# Reading a helical face: a nanobody against a DinB family protein

One glutamate stands out on the surface this nanobody meets. It sits on a target helix, carries a negative charge, and in the starting model is reached by two neighbouring binder side chains, one of them an arginine. Around it lie small alanines, polar residues and, further along, a patch with two lysines.

The target is a DinB family protein from Bacteria; the sequence shown may be one domain of it. The binder is a nanobody (VHH), numbered sequentially along the chain shown. Every structure and every outcome here is computed; none has been measured in a laboratory.

Target sequence: MEDSLKTILWKEFGAAIDMLENAVAACPESRWKDNSKFWYNAYHVIFFLDYYLTEEEEKFHPPAPFTLSEFNPDGEMPERVYDKSELITYINYCREKCRKLISELTDENMQKRFINKYRNYSRLEIIIYNMRHVQHHAGQLNLLLRQNGNEPPDWVSQTKAEME

Starting nanobody: QVQLQESGGGLVQSGGSLRLSCAASRNISDFLVFGWYRQAPGNQRELVASIHRGGGTNYVDSVKGRFTISRDIAENTVYLQMNSLNPEDTAVYYCKGATLDGFSADHYWGKGTQVTVSS

Modelled complex:
């Protein structure tokens, strides 16, 4: 495994996670629970960020206090609103999970499969897919901030967080 | 274990100012976010202001422009400067901090400090 690939994946995926955290941190308290459902849109993307970082898909469970409600096809909401500090903590849990996953990549293990009902991707592909998904939803959160008269956070080109 | 200790509360006349302090037993640069919360009698505890580790701040509308959250890493303390106080600001004020050590997430609360604003 070339160290340059791991560094590129970390700097780019870390930047997407940075943009997600920055959007959550920037949300005014008056907008957290409003009709835009900012808190829920943030929670949804953090949940799937965690899920797609999981090596054994069948054993996935989020850390407390979060639950598997996002897997319910009937659109079941969580039992309560999660506050900003809880979601920022969950983002950082996922950042550490991402850092560890990428730092431990090898030529061998990046070919391992992530398989569920809908997807059969290599570990390398699910990493890139996950990064795209996070960036897509960070953009939606930034749009919600702008539509509510808030200035969304600046673009992050590469994360400054250390991988090692 | 992390301890948070608030101070600076008291009785103040409407229009006055107070500065609350939250001292931490752990380096405050290790926290992801700090928040000031308040609880008036008969009400639920509510967030007032927060500061993210990147320096970004947020305020509820009722205090925006009057309150300022800040931190001083050298003094290891988080502050809430409260100006133009009115009786509606009367509450117990709590400091809350969040940390993540590896995969262990923790949230810490102070014991609170009373702020009473007389008309």
């Amino acid at each position: 495994m070339e160290d340059s690939l791991k560094t590129i994946l970390w700097k780019e995926f870390g930047a997407a996670i940075d943009m997600l955290e920055n959007a959550v941190a920037a949300c005014p308290e008056s907008r957290w629970k409003d009709n835009s459902k900012f808190w829920y849109n943030a929670y949804h993307v953090i949940f799937f960020l965690d899920y797609y970082l999981t090596e054994e898909e069948e054993k996935f469970h989020p850390p407390a206090p979060f639950t598997l409600s996002e897997f319910n096809p009937d659109g079941e909401m969580p039992e309560r609103v999660y506050d900003k500090s809880e979601l920022i903590t969950y983002i950082n849990y996922c950042r550490e999970k991402c850092r560890k996953l990428i730092s431990e990549l090898t030529d061998e293990n990046m070919q391992k499969r992530f398989i569920n009902k809908y997807r059969n991707y290599s570990r390398l592909e699910i990493i890139i897919y996950n990064m795209r998904h996070v960036q897509h939803h960070a953009g939606q959160l930034n749009l919600l901030l702008r539509q509510n008269g808030n200035e969304p956070p600046d673009w992050v080109s590469q994360t400054k967080a250390e991988m090692e | 274990q992390v301890q948070l200790q608030e101070s600076g509360g008291g009785l103040v006349q409407s229009g006055g100012s107070l500065r609350l302090s939250c001292a931490a037993s752990r380096n405050i640069s290790d926290f992801l976010v700090f928040g000031w919360y308040r609880q008036a009698p008969g009400n639920q505890r509510e967030l007032v202001a927060s500061i993210h580790r990147g320096g970004g701040t947020n305020y509820v509308d009722s205090v925006k422009g009057r309150f300022t959250i800040s931190r001083d890493i050298a003094e290891n303390t988080v502050y809430l400067q409260m100006n133009s106080l009115n009786p509606e600001d009367t509450a117990v004020y709590y400091c809350k901090g969040a940390t993540l050590d590896g995969f262990s997430a923790d949230h810490y609360w102070g014991k609170g400090t009373q702020v009473t604003v007389s008309s």

The glutamate is the target's Glu21. In the starting model the binder's His52 and Arg53, both in CDR2, reach it. Leu32 and Val33 of CDR1 lie against target helices, as do Leu100, Phe103 and His107 of CDR3. Asn58, also in CDR2, meets the target near Ala25. Each round below mutates the best design so far, so try to guess each result before reading it.

## Glu21, Asn92 and the lysine patch

Round 1. What follows from the CDR2 mutation arginine 53 to histidine?

Result: A large predicted loss, so arginine stays. Arg53 forms a salt bridge with the target's Glu21 and a hydrogen bond to its Asn92, despite sitting close to the like-charged Arg95. The model cannot place the histidine variant with confidence, so its new contacts are unknown. Histidine is mostly uncharged at neutral pH, which probably weakens the pairing with Glu21.

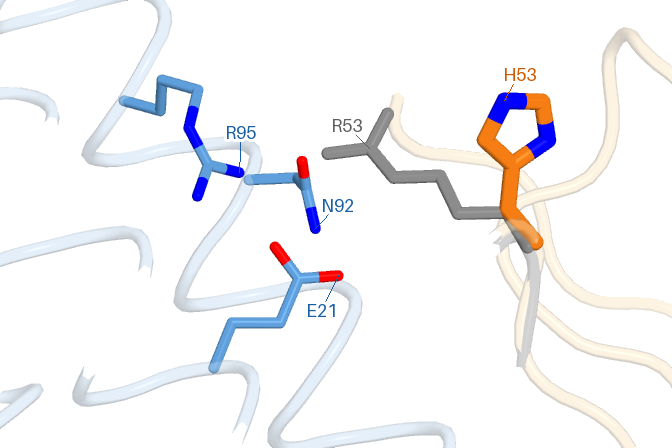
Arginine 53 to histidine, laid onto the earlier design's pose, near target Glu21, Asn92 and Arg95; old side chain gray, new one orange, target residues blue. The close-ups each come from a single predicted structure, whose polar contacts are dashed; a bond that most other predictions lack is treated as absent in the text.

Round 2. How does leucine 32 to proline, in CDR1, fare?

Result: The variant scores far below the best design so far and is not kept. Leu32 rests against the target's Thr89 and Asn92, and no reliable pose emerges for the proline version. Proline is smaller and restricts the backbone, so it may not fill the same space.

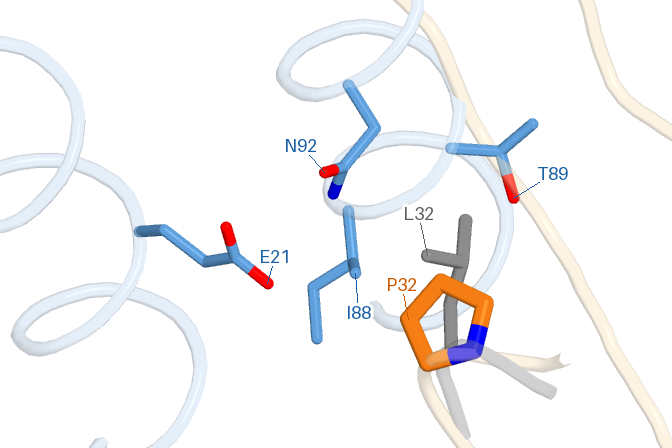
Leucine 32 to proline, laid onto the earlier design's pose, with target Glu21, Ile88, Thr89 and Asn92.

Round 3. In CDR3, what does phenylalanine 103 to alanine do?

Result: This mutation is predicted to be strongly damaging, and it is dropped. Phe103 covers the target's Tyr93, Glu96, Lys97 and Lys100. With alanine, the predicted pose is no longer trustworthy. The likely reason is size: alanine has no ring to cover that patch.

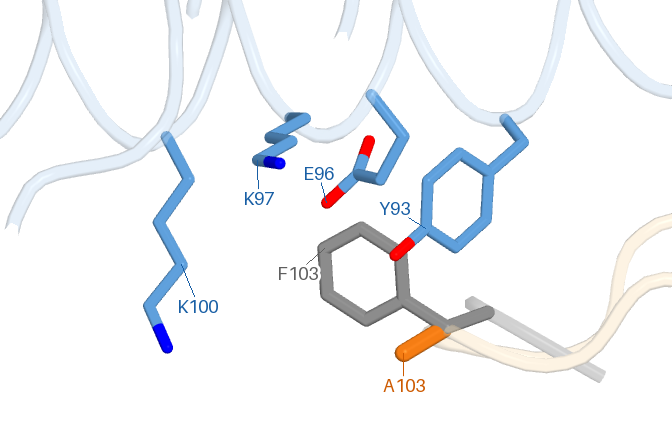
Phenylalanine 103 to alanine, with target Tyr93, Glu96, Lys97 and Lys100.

Round 4. Does threonine 99 to asparagine, also in CDR3, help or hurt?

Result: It hurts, with a large predicted loss, and Thr99 remains. Yet Thr99 only grazes the target's Thr89, and the asparagine variant has no dependable pose to compare. The contacts do not explain so big a drop.

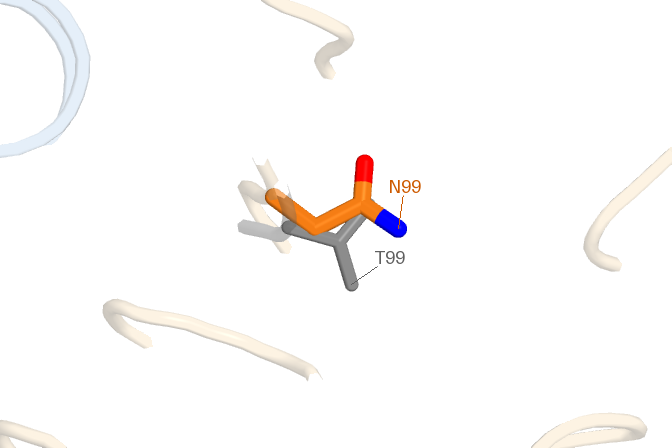
Threonine 99 to asparagine, with no target residue close enough to be drawn.

Round 5. What if arginine 53 goes to valine instead?

Result: Again the variant scores far below the best design so far, and arginine is retained. The starting salt bridge to the target's Glu21 and hydrogen bond to Asn92 are the contacts at stake, and the valine version cannot be placed confidently. Valine's uncharged, nonpolar side chain can make neither.

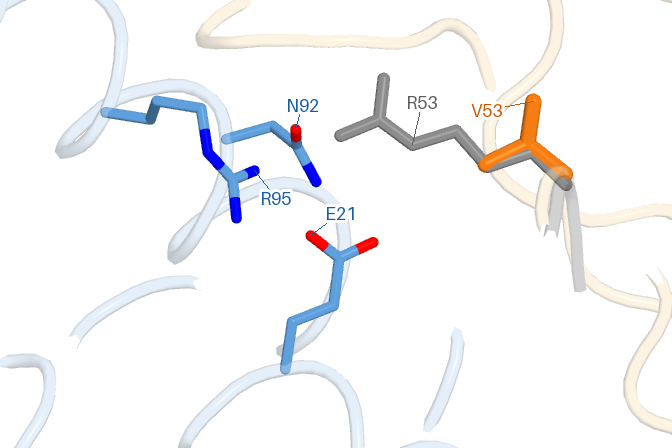
Arginine 53 to valine, laid onto the earlier design's pose, with target Glu21, Asn92 and Arg95.

Round 6. Two mutations arrive together: histidine 52 to arginine in CDR2 and phenylalanine 103 to aspartate in CDR3. What do they do as a pair?

Result: The pair is predicted to be strongly damaging, and neither is carried forward. His52 hydrogen-bonds to the target's Glu21 and also touches Ala25 and Ile88; Phe103 covers the patch from Tyr93 to Lys100. Neither replacement has a confident pose. Losing the aromatic ring at 103 may contribute, as alanine there also scored poorly, but this round cannot divide the blame.

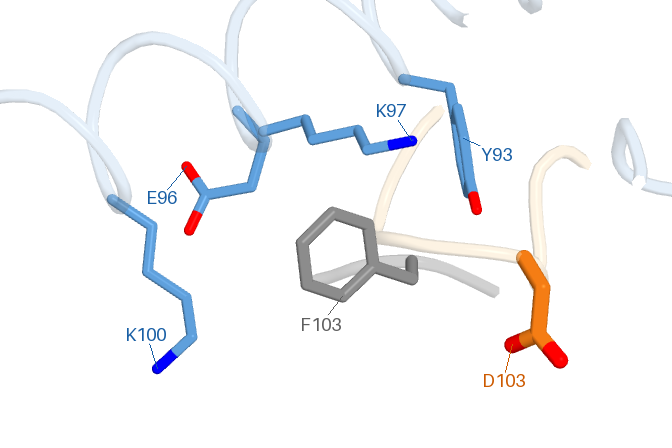
Phenylalanine 103 to aspartate, one of the round's two mutations, laid onto the earlier design's pose, with target Tyr93, Glu96, Lys97 and Lys100.

Round 7. Is leucine 32 to threonine any easier to accommodate?

Result: It brings a predicted loss, plain rather than large, and Leu32 stays. The contacts with the target's Thr89 and Asn92 cannot be checked in the variant, whose pose is uncertain. Threonine is smaller and more polar than leucine, so less nonpolar surface is probably buried.

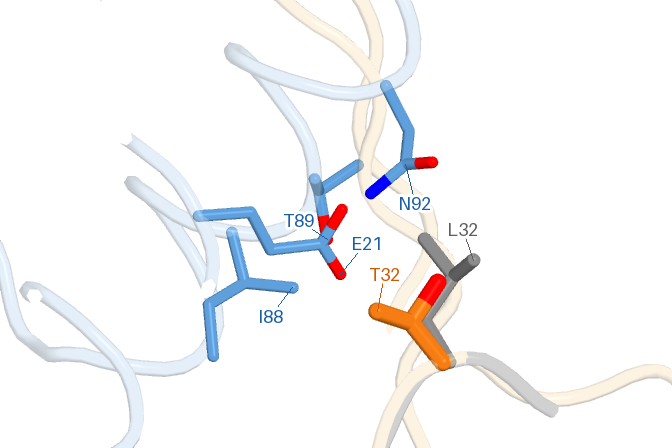
Leucine 32 to threonine, laid onto the earlier design's pose, with target Glu21, Ile88, Thr89 and Asn92.

## From Ala25 to Glu29, with Glu21 alongside

Round 8. What does asparagine 58 to aspartate do in CDR2?

Result: A large predicted loss; asparagine is kept. The side chain of Asn58 hydrogen-bonds to the backbone of the target's Ala25, while the aspartate variant gives no confident pose. The added negative charge may sit poorly near the target's Glu29, though Lys84 is also close, so this reading is tentative.

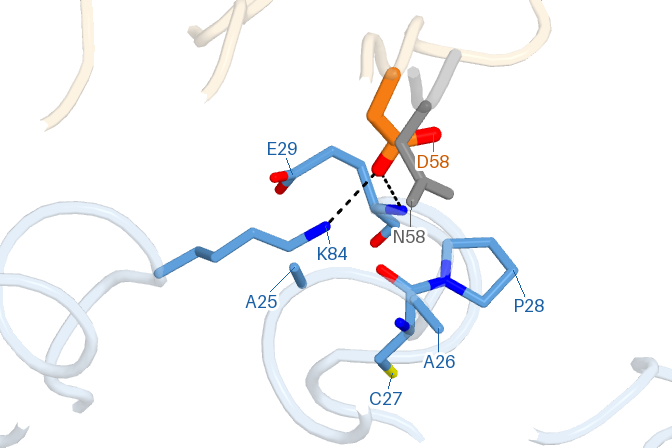
Asparagine 58 to aspartate, with target Ala25, Ala26, Cys27, Pro28, Glu29 and Lys84.

Round 9. And arginine 53 to glycine, which leaves no side chain at all?

Result: The glycine variant scores below the best design so far, by a plain margin, and is set aside. Without a side chain it cannot keep the salt bridge to the target's Glu21 or the side chain's hydrogen bond to Asn92. The model offers no firm pose for what replaces them.

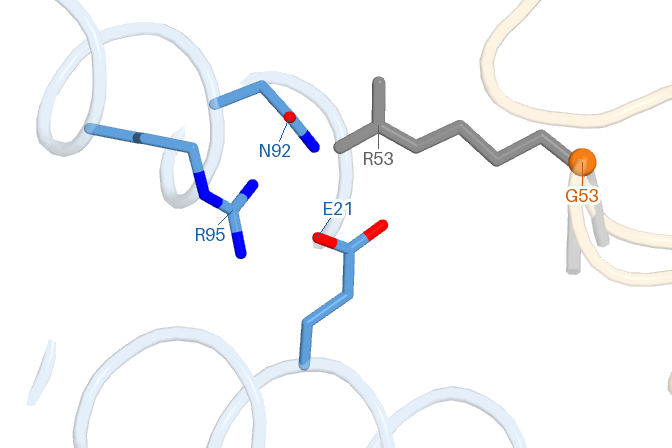
Arginine 53 to glycine, laid onto the earlier design's pose, with target Glu21, Asn92 and Arg95.

Round 10. Now asparagine 58 to serine: what changes?

Result: A predicted gain, and Ser58 joins the best design so far. The old hydrogen bond to the backbone of the target's Ala25 gives way to hydrogen bonds with Glu29 and Lys84. Elsewhere, the binder's Val33 now touches the target's Ile88, Ser50 hydrogen-bonds to Glu29, and Asp61 to Ser30. A small, uncharged polar group seems to suit this mixed-charge spot.

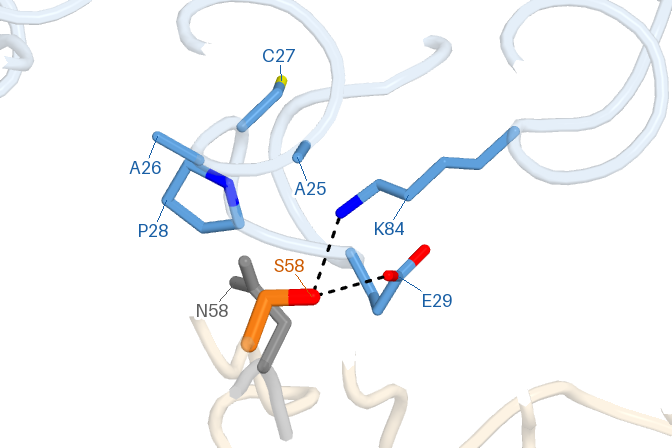
Asparagine 58 to serine, with target Ala25, Ala26, Cys27, Pro28, Glu29 and Lys84.

Round 11. Glycine 56 to tyrosine in CDR2 comes with histidine 107 to glutamine in CDR3. How does the pair score?

Result: The pair scores above the best design so far, and both mutations are carried forward. Gly56 had no steady contact; Tyr56 lies against the target's Asn22, Ala25, Ala26 and Pro153. His107 touched the target's Ser85 and Glu86, whereas Gln107 hydrogen-bonds to Ser85 and Thr89. The tyrosine's added surface may help, but the two mutations are not separated, so the credit stays shared.

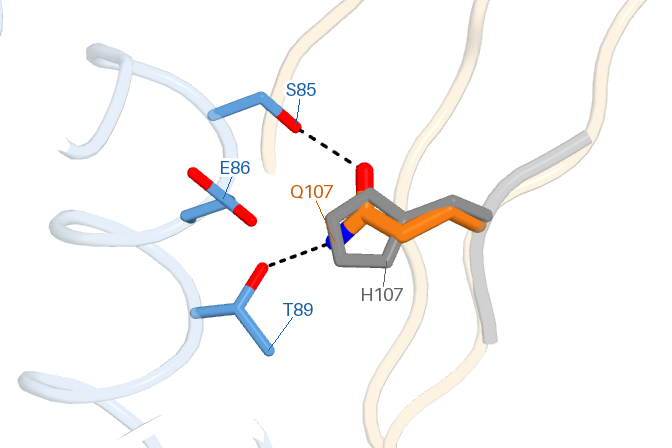
Histidine 107 to glutamine, one of the round's two mutations, with target Ser85, Glu86 and Thr89.

Round 12. What does histidine 52 to phenylalanine do?

Result: It is predicted to be damaging, by a plain margin, and His52 remains. Phenylalanine still touches the target's Ala25 and Ile88 and adds Lys84, but every contact with Glu21 goes, including the hydrogen bond. The binder's Val60 gains contact with Glu29, while Val33 loses Ile88, Tyr37 its hydrogen bond to Asp83, and Asp61 its hydrogen bond to Ser30. Phenylalanine's nonpolar ring probably cannot make up for the lost polar contact.

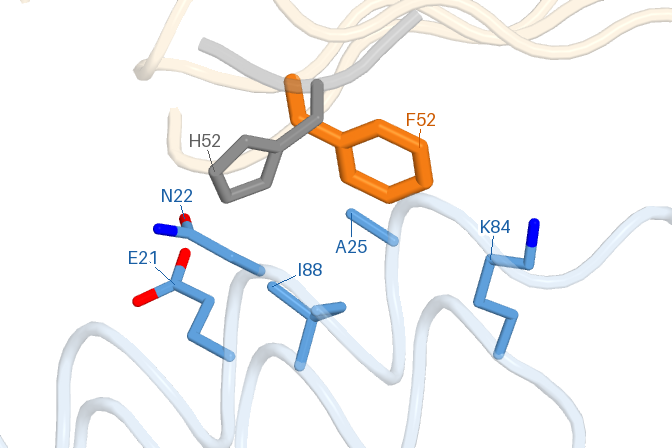
Histidine 52 to phenylalanine, with target Glu21, Asn22, Ala25, Lys84 and Ile88.

## Ser85, with Glu21, Ala26 and Thr89 around it

Round 13. In CDR3, what comes of alanine 98 to histidine?

Result: Predicted to be advantageous, it becomes part of the best design so far. Ala98 merely brushed the target's Ser85 and Thr89; His98 rests against Ser85 and hydrogen-bonds to it. This comes despite losing the binder's Tyr37 hydrogen bond to Asp83 and Asp61's contacts with Ser30. The larger, polar side chain likely offers Ser85 a better partner.

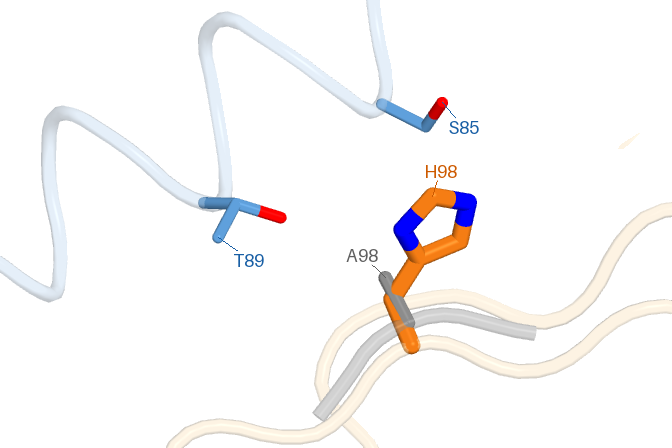
Alanine 98 to histidine, with target Ser85 and Thr89.

Round 14. Can an aromatic residue serve at position 53, through arginine 53 to phenylalanine?

Result: Not according to the model, which gives a large predicted loss; arginine stays. The salt bridge to the target's Glu21 and hydrogen bond to Asn92 are again at stake, and the variant's pose is unreliable. Phenylalanine has bulk but no charge to offer Glu21, the probable weakness.

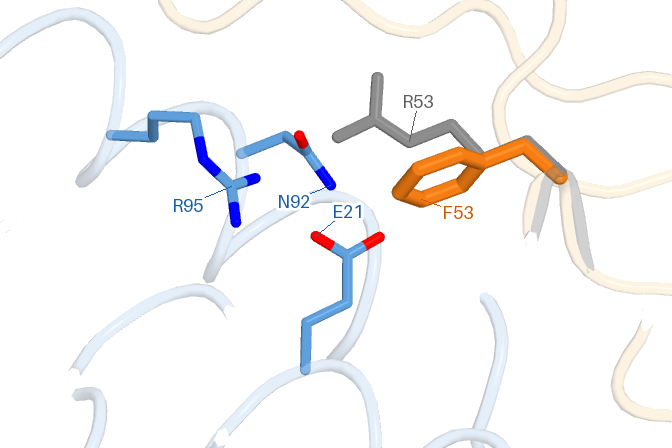
Arginine 53 to phenylalanine, laid onto the earlier design's pose, with target Glu21, Asn92 and Arg95.

Round 15. Tyrosine 56 to phenylalanine removes one hydroxyl. Does it matter?

Result: The mutation is predicted to be tolerated, with essentially no change, and Tyr56 is retained. Both side chains touch the same target residues: Asn22, Ala25, Ala26 and Pro153. The shared aromatic ring, rather than the hydroxyl, therefore seems to make the contact.

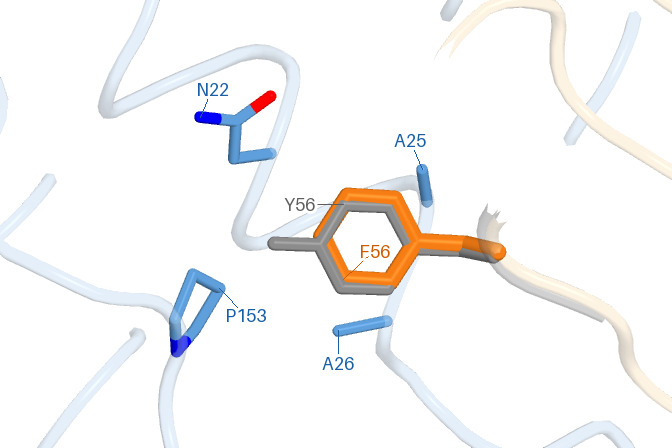
Tyrosine 56 to phenylalanine, with target Asn22, Ala25, Ala26 and Pro153.

Round 16. What does alanine 105 to proline do in CDR3?

Result: There is a predicted gain, and Pro105 is kept. Its contact with the target's Thr89 is marginal both before and after, so the contacts do not account for the improvement. Proline's rigidity might steady the loop, but that is only a possibility.

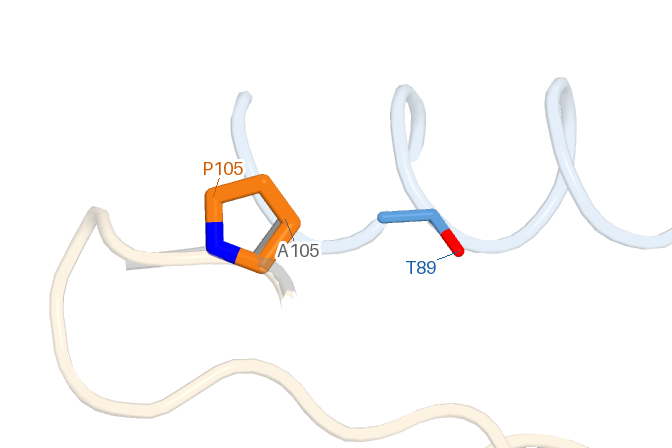
Alanine 105 to proline, with target Thr89.

## The whole interface

The design from round 16 is the overall best. It carries Tyr56, Ser58, His98, Pro105 and Gln107, is predicted to be far better than the start, and has a confidently modelled interface.

Final nanobody: QVQLQESGGGLVQSGGSLRLSCAASRNISDFLVFGWYRQAPGNQRELVASIHRGGYTSYVDSVKGRFTISRDIAENTVYLQMNSLNPEDTAVYYCKGHTLDGFSPDQYWGKGTQVTVSS

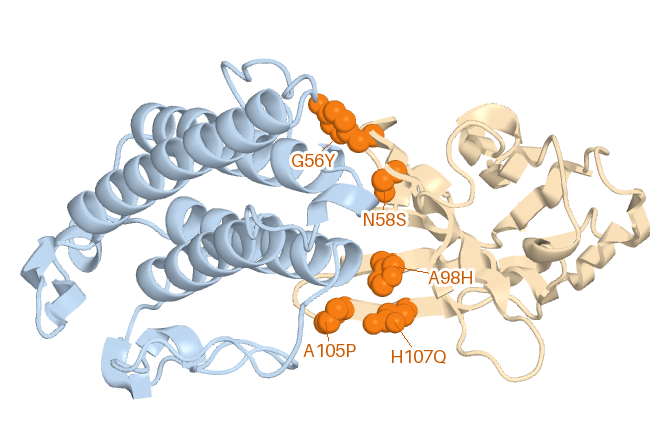
The whole final complex, target pale blue and binder pale orange, with the side chains that differ from the start as orange spheres.

## What this target wants from a binder

The predictions favor a positive charge facing the target's Glu21. Arginine at 53 outscores histidine, valine, glycine and phenylalanine; lysine is untested. Beside it, histidine at 52 is favored over phenylalanine, which loses Glu21. Arginine at 52 was tried only alongside another mutation, so it remains unjudged.

Position 32 favors leucine's nonpolar bulk against Thr89 and Asn92, over proline or threonine. Position 103 favors a large aromatic over the patch from Tyr93 to Lys100. Alanine there is predicted to be costly; aspartate failed only as part of a pair.

Near Glu29 and Lys84, position 58 favors small, neutral serine over asparagine, and aspartate is best avoided. At 56, tyrosine and phenylalanine look interchangeable against Ala25, Ala26 and Pro153. Their advantage over glycine is unproven, because tyrosine arrived with glutamine 107, which has no listed contact in the final model. Histidine at 98 suits Ser85.

Finally, keep threonine at 99 and proline at 105, but hold the reasons loosely: the predictions favor both, and the contacts explain neither.